The starting design is a 76-residue minibinder set against a PH domain-containing protein from Alveolata, the target sequence possibly representing a single domain of that protein.

Target sequence: MMTDNIVISREEIVKEGWLSKQSRFLRDWRRRWFILTPHYLASFRKQGQYTNPTEILRLRDCSTVKSADDEVHKDNAFRVDTPGRVFFLVADTTADKESWIGHIGRQMVRPSVMTDYDDGMEQ

Starting design: DEEIISKKELSKFISKETFESLVKLLKEKVKGDMYIEIEFPLKNGYSLTIKIEPDPLKPGKYKATFKLKKLKEVKQ

Predicted structure:
Amino acid sequence: MMTDNIVISREEIVKEGWLSKQSRFLRDWRRRWFILTPHYLASFRKQGQYTNPTEILRLRDCSTVKSADDEVHKDNAFRVDTPGRVFFLVADTTADKESWIGHIGRQMVRPSVMTDYDDGMEQ
Amino acid sequence: DEEIISKKELSKFISKETFESLVKLLKEKVKGDMYIEIEFPLKNGYSLTIKIEPDPLKPGKYKATFKLKKLKEVKQ
């Protein structure tokens, strides 16, 4: 099934990197290149790919981002919830997991307010 | 709310201004039957989870829950 194309500008990228994503039907884990922008969290098969995403999550439709290690029995796991689907993701390190969760959360609440505070949050 | 910490204790981990701004922004995001739940990793190995959901006892109103957690989920 072909997903919609999106055009991602490099200056919009908040964070990008490899994550393991649980597949929808087989429940196995697949490595995907993820790109976070203020509007989307999108996954791709290859690093440096900016078209033909395997998944596109609109951040305004997301309700949850939080740790999920105990749910999937893997270290460094987190979840992102959308209407009708939960995405389980695994980062390579604890620091990277915390960075993904933090950046996704900030984009979900509109980052302009977040940039002006003395933040205790992990960067 | 209940599980949780006075705002004074929370200020050790996140500024009062940032905390109040986050709560305000999250409340603006929820609508209808939607809820929102975001974990914010903090410095010093803690995270703050904010959940805002419809109040089942008060139609049209929302309740907020705050949980401060030490990030040591690897050790079981």
């Amino acid at each position: 099934m072909m997903t919609d194309n999106i055009v991602i500008s490099r200056e919009e990228i908040v964070k990008e990197g490899w994550l393991s994503k649980q597949s929808r039907f087989l429940r196995d884990w697949r490595r995907r290149w993820f790109i976070l922008t203020p509007h989307y969290l999108a996954s791709f098969r290859k690093q440096g790919q900016y078209t033909n995403p395997t998944e596109i999550l609109r951040l305004r439709d997301c309700s949850t981002v939080k740790s999920a290690d105990d749910e999937v029995h893997k270290d460094n796991a987190f979840r992102v919830d959308t209407p009708g689907r939960v995405f389980f993701l695994v980062a390579d390190t604890t620091a990277d997991k915390e960075s993904w969760i933090g950046h996704i959360g900030r984009q979900m609440v509109r980052p302009s307010v977040m940039t002006d505070y003395d933040d205790g949050m992990e960067q | 709310d209940e599980e949780i910490i006075s705002k004074k204790e929370l200020s050790k981990f996140i500024s009062k201004e940032t905390f109040e701004s986050l709560v305000k922004l999250l409340k603006e995001k929820v609508k209808g039957d939607m809820y929102i739940e975001i974990e914010f990793p903090l410095k010093n190995g803690y995270s703050l989870t904010i959940k805002i959901e419809p109040d089942p006892l008060k139609p049209g109103k929302y309740k907020a829950t705050f949980k401060l957690k030490k990030l040591k989920e690897v050790k079981q």

The binder's second strand runs alongside a target strand, with Glu37 and Glu39 making backbone hydrogen bonds to the target's Ser63 and Val65. Binder residues Ile38 and Pro41 rest against a neighboring target helix, while Leu25 and Leu26, on the binder's second helix, cover the target's Val109. All structures and changes in binding described here are computed predictions, none confirmed by measurement. Each step applies swaps to the incumbent, the best binder so far, and is judged against it.

The first step combines T18V+E39T+K69Y, and predicted affinity falls sharply. No reliable complex emerges. Glu39 had lain against the target's Lys66 and Ile101 and hydrogen-bonded to Ser67, a reach that threonine probably lacks. Thr18 made no lasting contact and Lys69 only grazed that serine, but their swaps cannot be cleared.

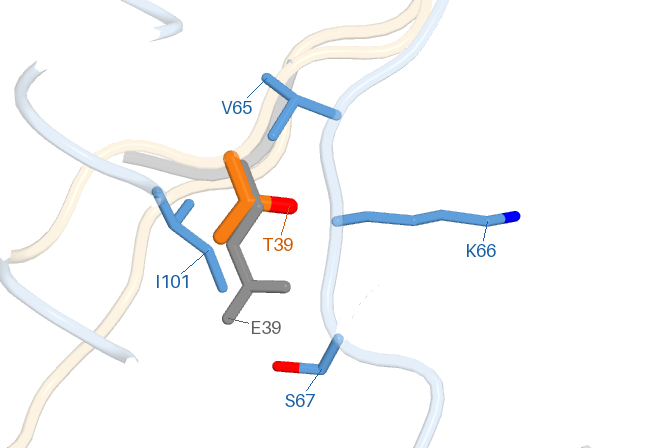
E39T overlaid on the earlier pose, with the old side chain gray, the new one orange, and target residues Val65, Lys66, Ser67 and Ile101 blue. Only one of the repeated predictions is pictured each time, with dashes for its possible hydrogen bonds; only those that persist from model to model count as bonds in the text.

Y35I+F40E is strongly disfavored by the calculation. The binder's position becomes uncertain. Tyr35 had only skimmed the target's Ser63, Thr64 and Asp81, whereas Phe40 lay against its Met121. Replacing that ring with a carboxylate plausibly puts a charge in nonpolar surroundings.

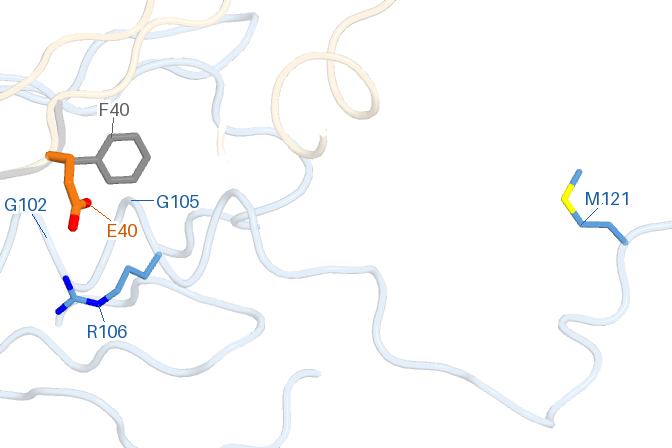
F40E with target residues Gly102, Gly105, Arg106 and Met121.

With F13I+K29Q+E37L, predicted affinity decreases steeply. The model settles on no clear arrangement. Phe13 had no persistent contact, but Lys29 donated hydrogen bonds to the target backbone at Leu59 and Arg60, and Glu37 formed a salt bridge with the target's Lys66. Glutamine is shorter than lysine and uncharged, and leucine cannot form a salt bridge, so either loss could matter.

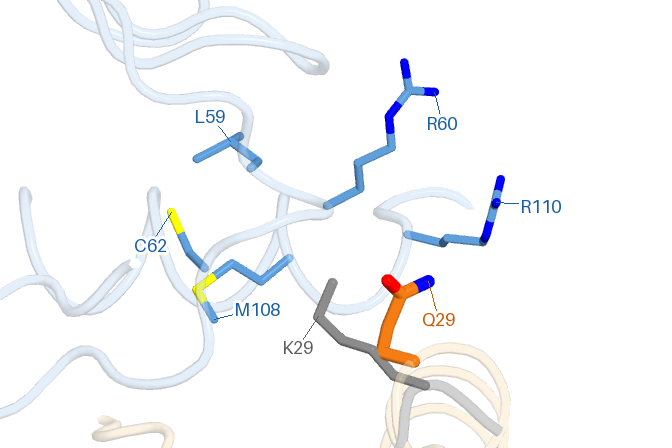
K29Q placed on the earlier pose, near target residues Leu59, Arg60, Cys62 and Met108.

The next step, L26Q+L42N+E73R, is predicted to impair binding severely. Its docking is unresolved. Leu26 and Leu42 had supplied nonpolar surface to the target's Val109 and Met121, respectively, and polar amides are likely poor substitutes. Glu73 had no regular partner on the target.

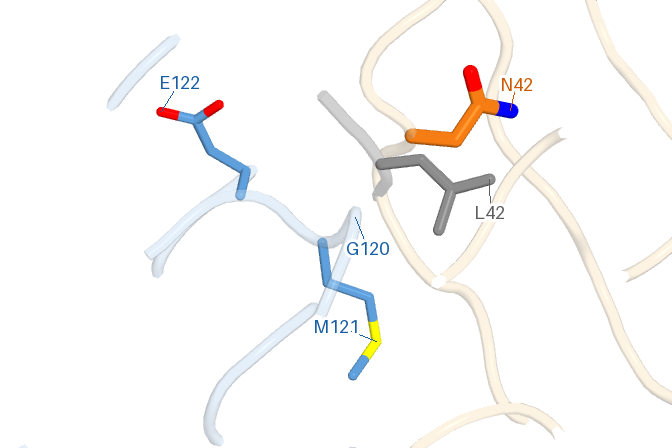
L42N superposed on the earlier pose, beside target residues Gly120, Met121 and Glu122.

For K29R+Y35M+N44S, predicted affinity rises. Arg29 keeps the lysine's hydrogen bonds and adds others to the target backbone at Cys62 and Met108. Its guanidinium group can donate to several carbonyls at once, an attractive explanation, although the swap is not tested alone. Met35 remains peripheral, position 44 stays out of contact, and Phe40 gains packing against the target's Val109. The variant becomes the incumbent.

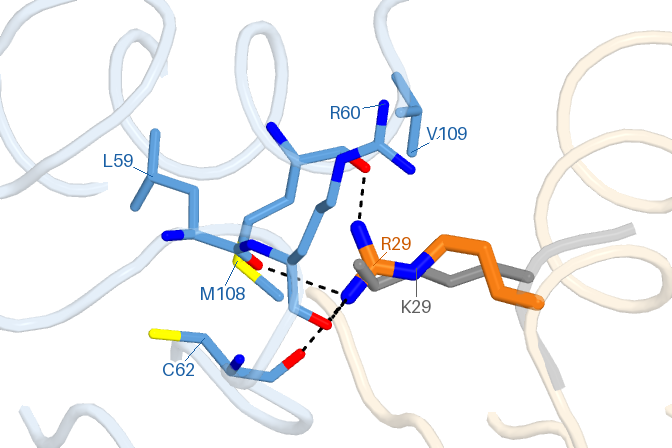
K29R among target residues Leu59, Arg60, Cys62, Met108 and Val109.

M35P+K69R is favored by the calculation. Where Lys69 only brushed the target's Ser67, Arg69 lies against it and forms a salt bridge with Glu98, apparently outweighing the nearby positive charge of the target's Lys97. Pro35 makes little contact but may stiffen its loop. Elsewhere, Glu37 and Ile38 gain packing on the target's Thr64 and Gly105, respectively. Arg29 gives up its bond to the target's Arg60, while Glu39 loses one bond to Ser67 and comes near the like-charged Glu98. Both swaps are carried forward.

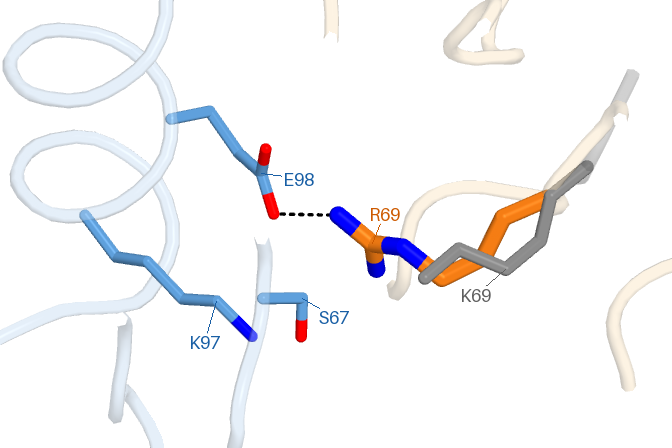
K69R facing target residues Ser67, Lys97 and Glu98.

Predicted affinity increases with L26I+M34R+I36V. The swapped positions hardly change their contacts: residue 34 still rests on the target's Ser63, and residues 26 and 36 only graze Val109 and Ser63, respectively. Phe40 newly meets the target's Gly105, perhaps reflecting a closer fit, but the contacts do not clearly explain the gain. All three swaps enter the incumbent.

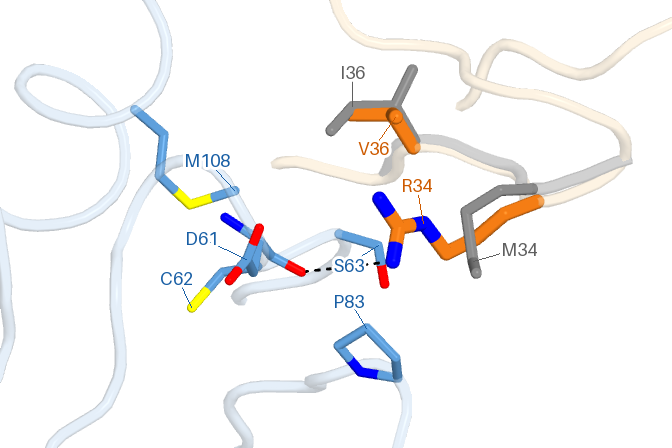
M34R and I36V with target residues Asp61, Cys62, Ser63, Pro83 and Met108.

S11E+S21L+E73G leaves predicted affinity essentially unchanged. None of the original residues touched the target consistently. Leu21 now reaches the target's Val113, while the binder's Lys72 loses a salt bridge to the target's Asp75. These changes may cancel, or both may be minor, and the incumbent stays.

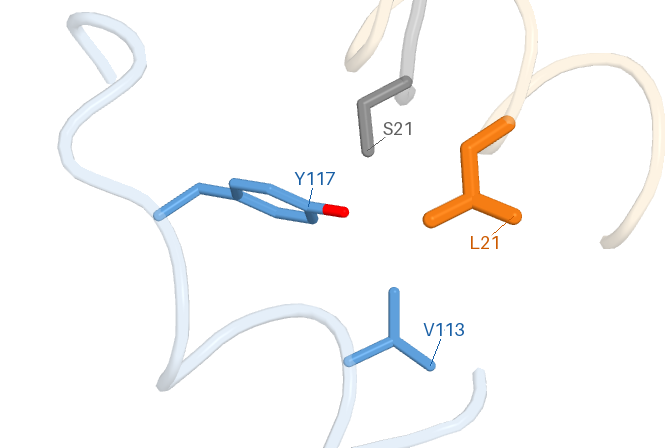
S21L near target residues Val113 and Tyr117.

On introducing R29E+R34D, predicted affinity falls a long way. The complex can no longer be placed with confidence. Arg29 had donated hydrogen bonds to the target backbone at Leu59, Cys62 and Met108, which a carboxylate cannot do. Aspartate at 34 also shortens the side chain that lay on the target's Ser63, and two charge reversals together may disfavor this end of the site.

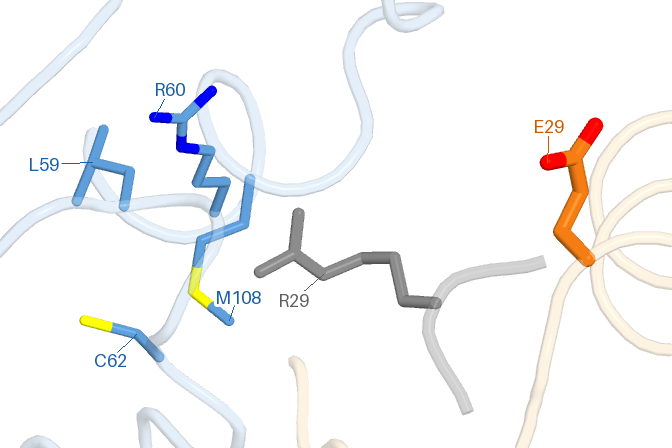
R29E set onto the earlier pose, with target residues Leu59, Arg60, Cys62 and Met108.

The calculation heavily disfavors I38L+E39N+K72R. It finds no dependable binding mode. Ile38 had fitted among the target's Val65, Gly105 and Met108, and leucine branches differently and is less suited to a strand. Asparagine shortens the reach of residue 39 toward the target's Lys66 and Ile101. Arginine keeps the charge with which Lys72 paired with the target's Asp69 and Asp75, so the strand swaps seem the likelier causes.

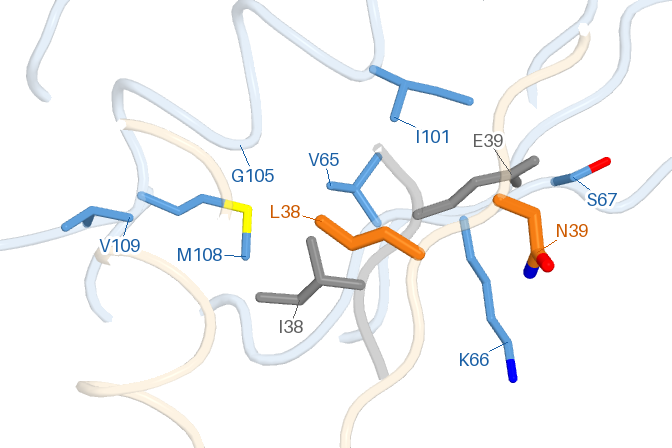
E39N and I38L against target residues Val65, Lys66, Ser67, Ile101, Gly105 and Met108.

R34V+P41R+K72I is predicted to impair binding greatly. Contact thins at all three positions. Val34 scarcely reaches the target's Ser63, and Ile72 trades both salt bridges for a glancing touch on its Thr94. Compact Pro41 had nestled against the target's Glu98, Ile101 and Gly102, whereas arginine only skims that helix, suggesting a poor fit for a long side chain. New packing between Leu22 and the target's Met121 does not compensate.

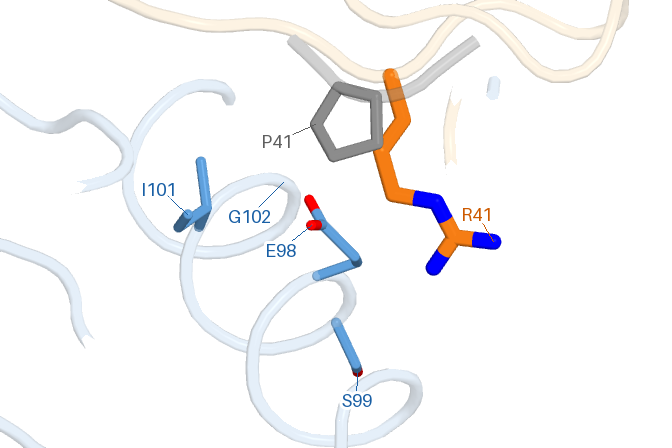
P41R beside target residues Glu98, Ser99, Ile101 and Gly102.

With L22E+L71M+E73R, predicted affinity decreases markedly. The contacts change too little to explain this. Residue 71 still lies on the target's Glu98, residue 73 stays clear, and Phe40 loses touch with the target's Gly105. Glu22 grazes the target's Val109, as leucine did, and now Arg106 too; a charge here may disturb the binder's own helix packing.

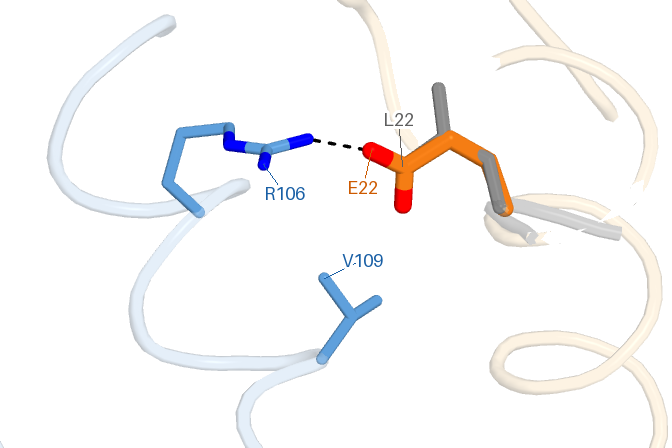
L22E near target residues Arg106 and Val109.

L25V+R34Y+P41N brings a large fall in predicted affinity. No trustworthy pose remains. Valine shortens the side chain covering the target's Val109, tyrosine puts a bulky ring where Arg34 met its Ser63, and asparagine replaces the proline seated on its helix. Each could contribute.

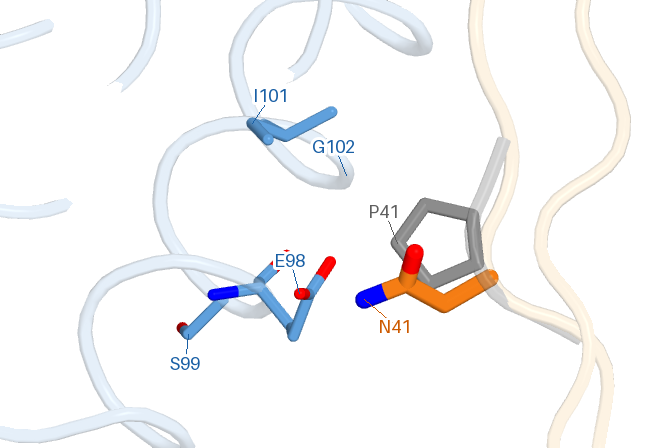
P41N overlaid on the earlier pose, with target residues Glu98, Ser99, Ile101 and Gly102.

R34M+L71E is disfavored by the calculation. The restored Met34 keeps contact with the target's Ser63 and adds Pro83. Glu71 still lies against the target's Glu98, as leucine did, but now sets one negative charge beside another, a plausible penalty. Ile38 and Phe40 both lose contact with the target's Gly105. Glu39 and Arg69 gain hydrogen bonds to its Ser67, and Glu39 moves clear of Glu98, without making up the difference.

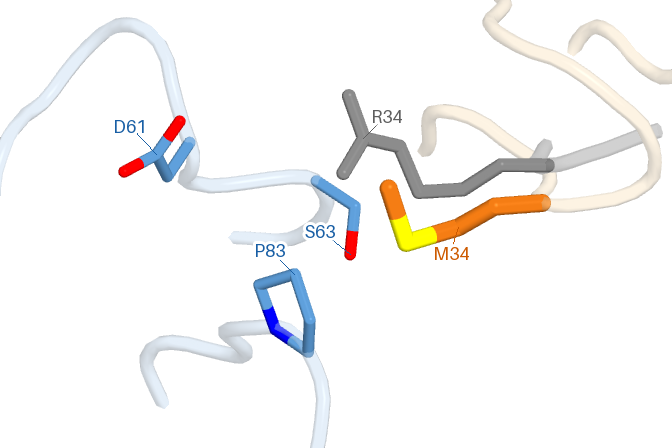
R34M with target residues Asp61, Ser63 and Pro83.

Predicted affinity falls steeply for I26R+E37D+E39R. The binder lacks a well-defined placement. Aspartate keeps the charge of Glu37 but shortens its reach toward the target's Thr64 and Lys66, and arginine at 39 would bring a positive charge beside that lysine. Arg26 also puts a charge where isoleucine bordered the target's nonpolar Val109.

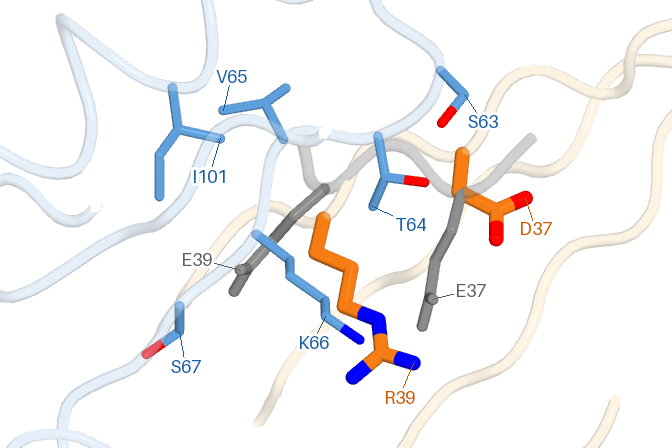
E37D and E39R along target residues Ser63, Thr64, Val65, Lys66, Ser67 and Ile101.

The combination L25F+E37D+F40S is predicted to impair binding substantially. The modelled docking is again uncertain. Besides shortening residue 37, it removes the ring that covered the target's Gly105 and Val109 and enlarges residue 25 against that valine. The nonpolar patch may thus be hollowed in one place and crowded in another.

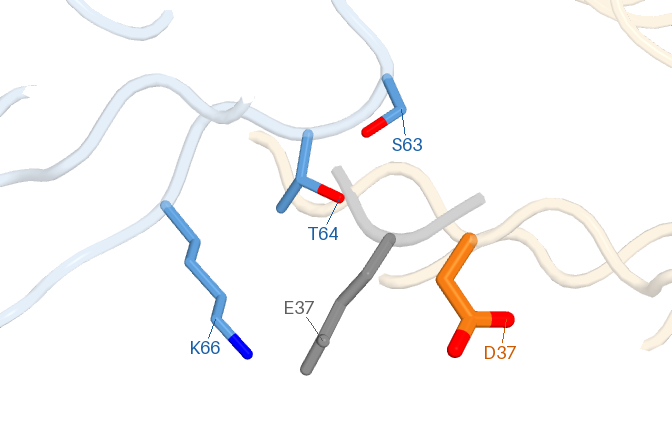
E37D opposite target residues Ser63, Thr64 and Lys66.

Under R29N+R34D+E37L, predicted affinity decreases sharply. No convincing complex forms in the model. Asparagine is probably too short to span the target carbonyls that Arg29 reached, Asp34 offers less surface to the target's Ser63, and Leu37 forfeits the salt bridge to its Lys66.

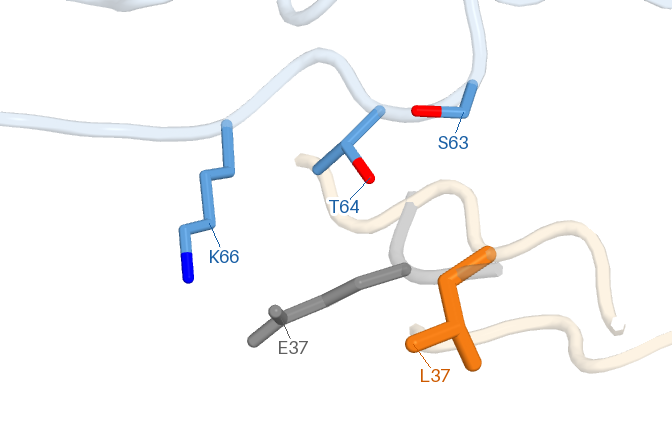
E37L next to target residues Ser63, Thr64 and Lys66.

With I14M+S21L, predicted affinity holds about level. Neither position touches the target steadily before or after, so the earlier contact of Leu21 with the target's Val113 does not recur. Phe40 loses its packing on the target's Gly105 at no evident cost, which cautions against blaming that contact for other declines. The incumbent is retained.

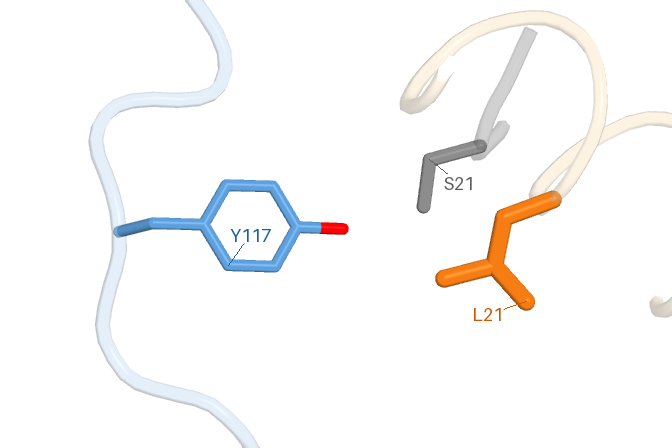
S21L with target residue Tyr117.

The best design overall carries L26I+K29R+M34R+Y35P+I36V+N44S+K69R. Its predicted affinity is far above that of the start, and its interface is modelled with confidence.

Final design: DEEIISKKELSKFISKETFESLVKLIKERVKGDRPVEIEFPLKSGYSLTIKIEPDPLKPGKYKATFKLRKLKEVKQ

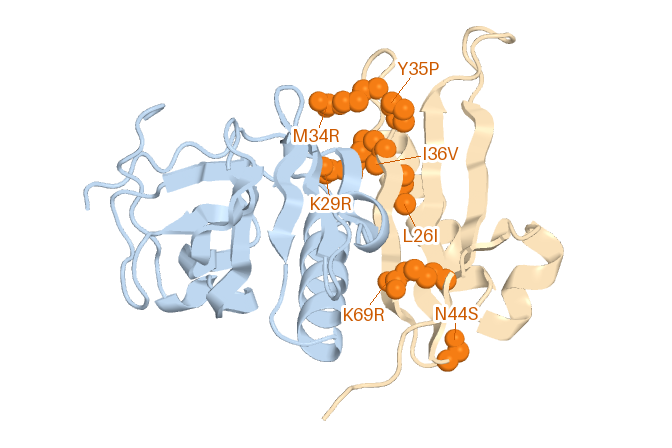
The whole final complex, with the target pale blue, the binder pale orange, and side chains that differ from the start as orange spheres.

The predictions favor a binder that pairs a strand with the target's Ser63 and Val65 and presents glutamates at 37 and 39 toward its Lys66. The target helix from Glu98 to Val109 appears to want closely fitted nonpolar side chains: Leu25, Ile38, Phe40, a compact Pro41 and Leu71. Long, positive side chains are favored around this center, with Arg29 donating to the target backbone, Arg34 resting on Ser63, Arg69 pairing with Glu98, and Lys72 with Asp69 and Asp75. Binder positions 11, 14 and 21 seem tolerant. The calculations argue against shortening or reversing the charged side chains, placing polar groups in the nonpolar patch, or adding an acid at 71 beside the target's Glu98. Since every swap came with others, these preferences are inferences from combinations.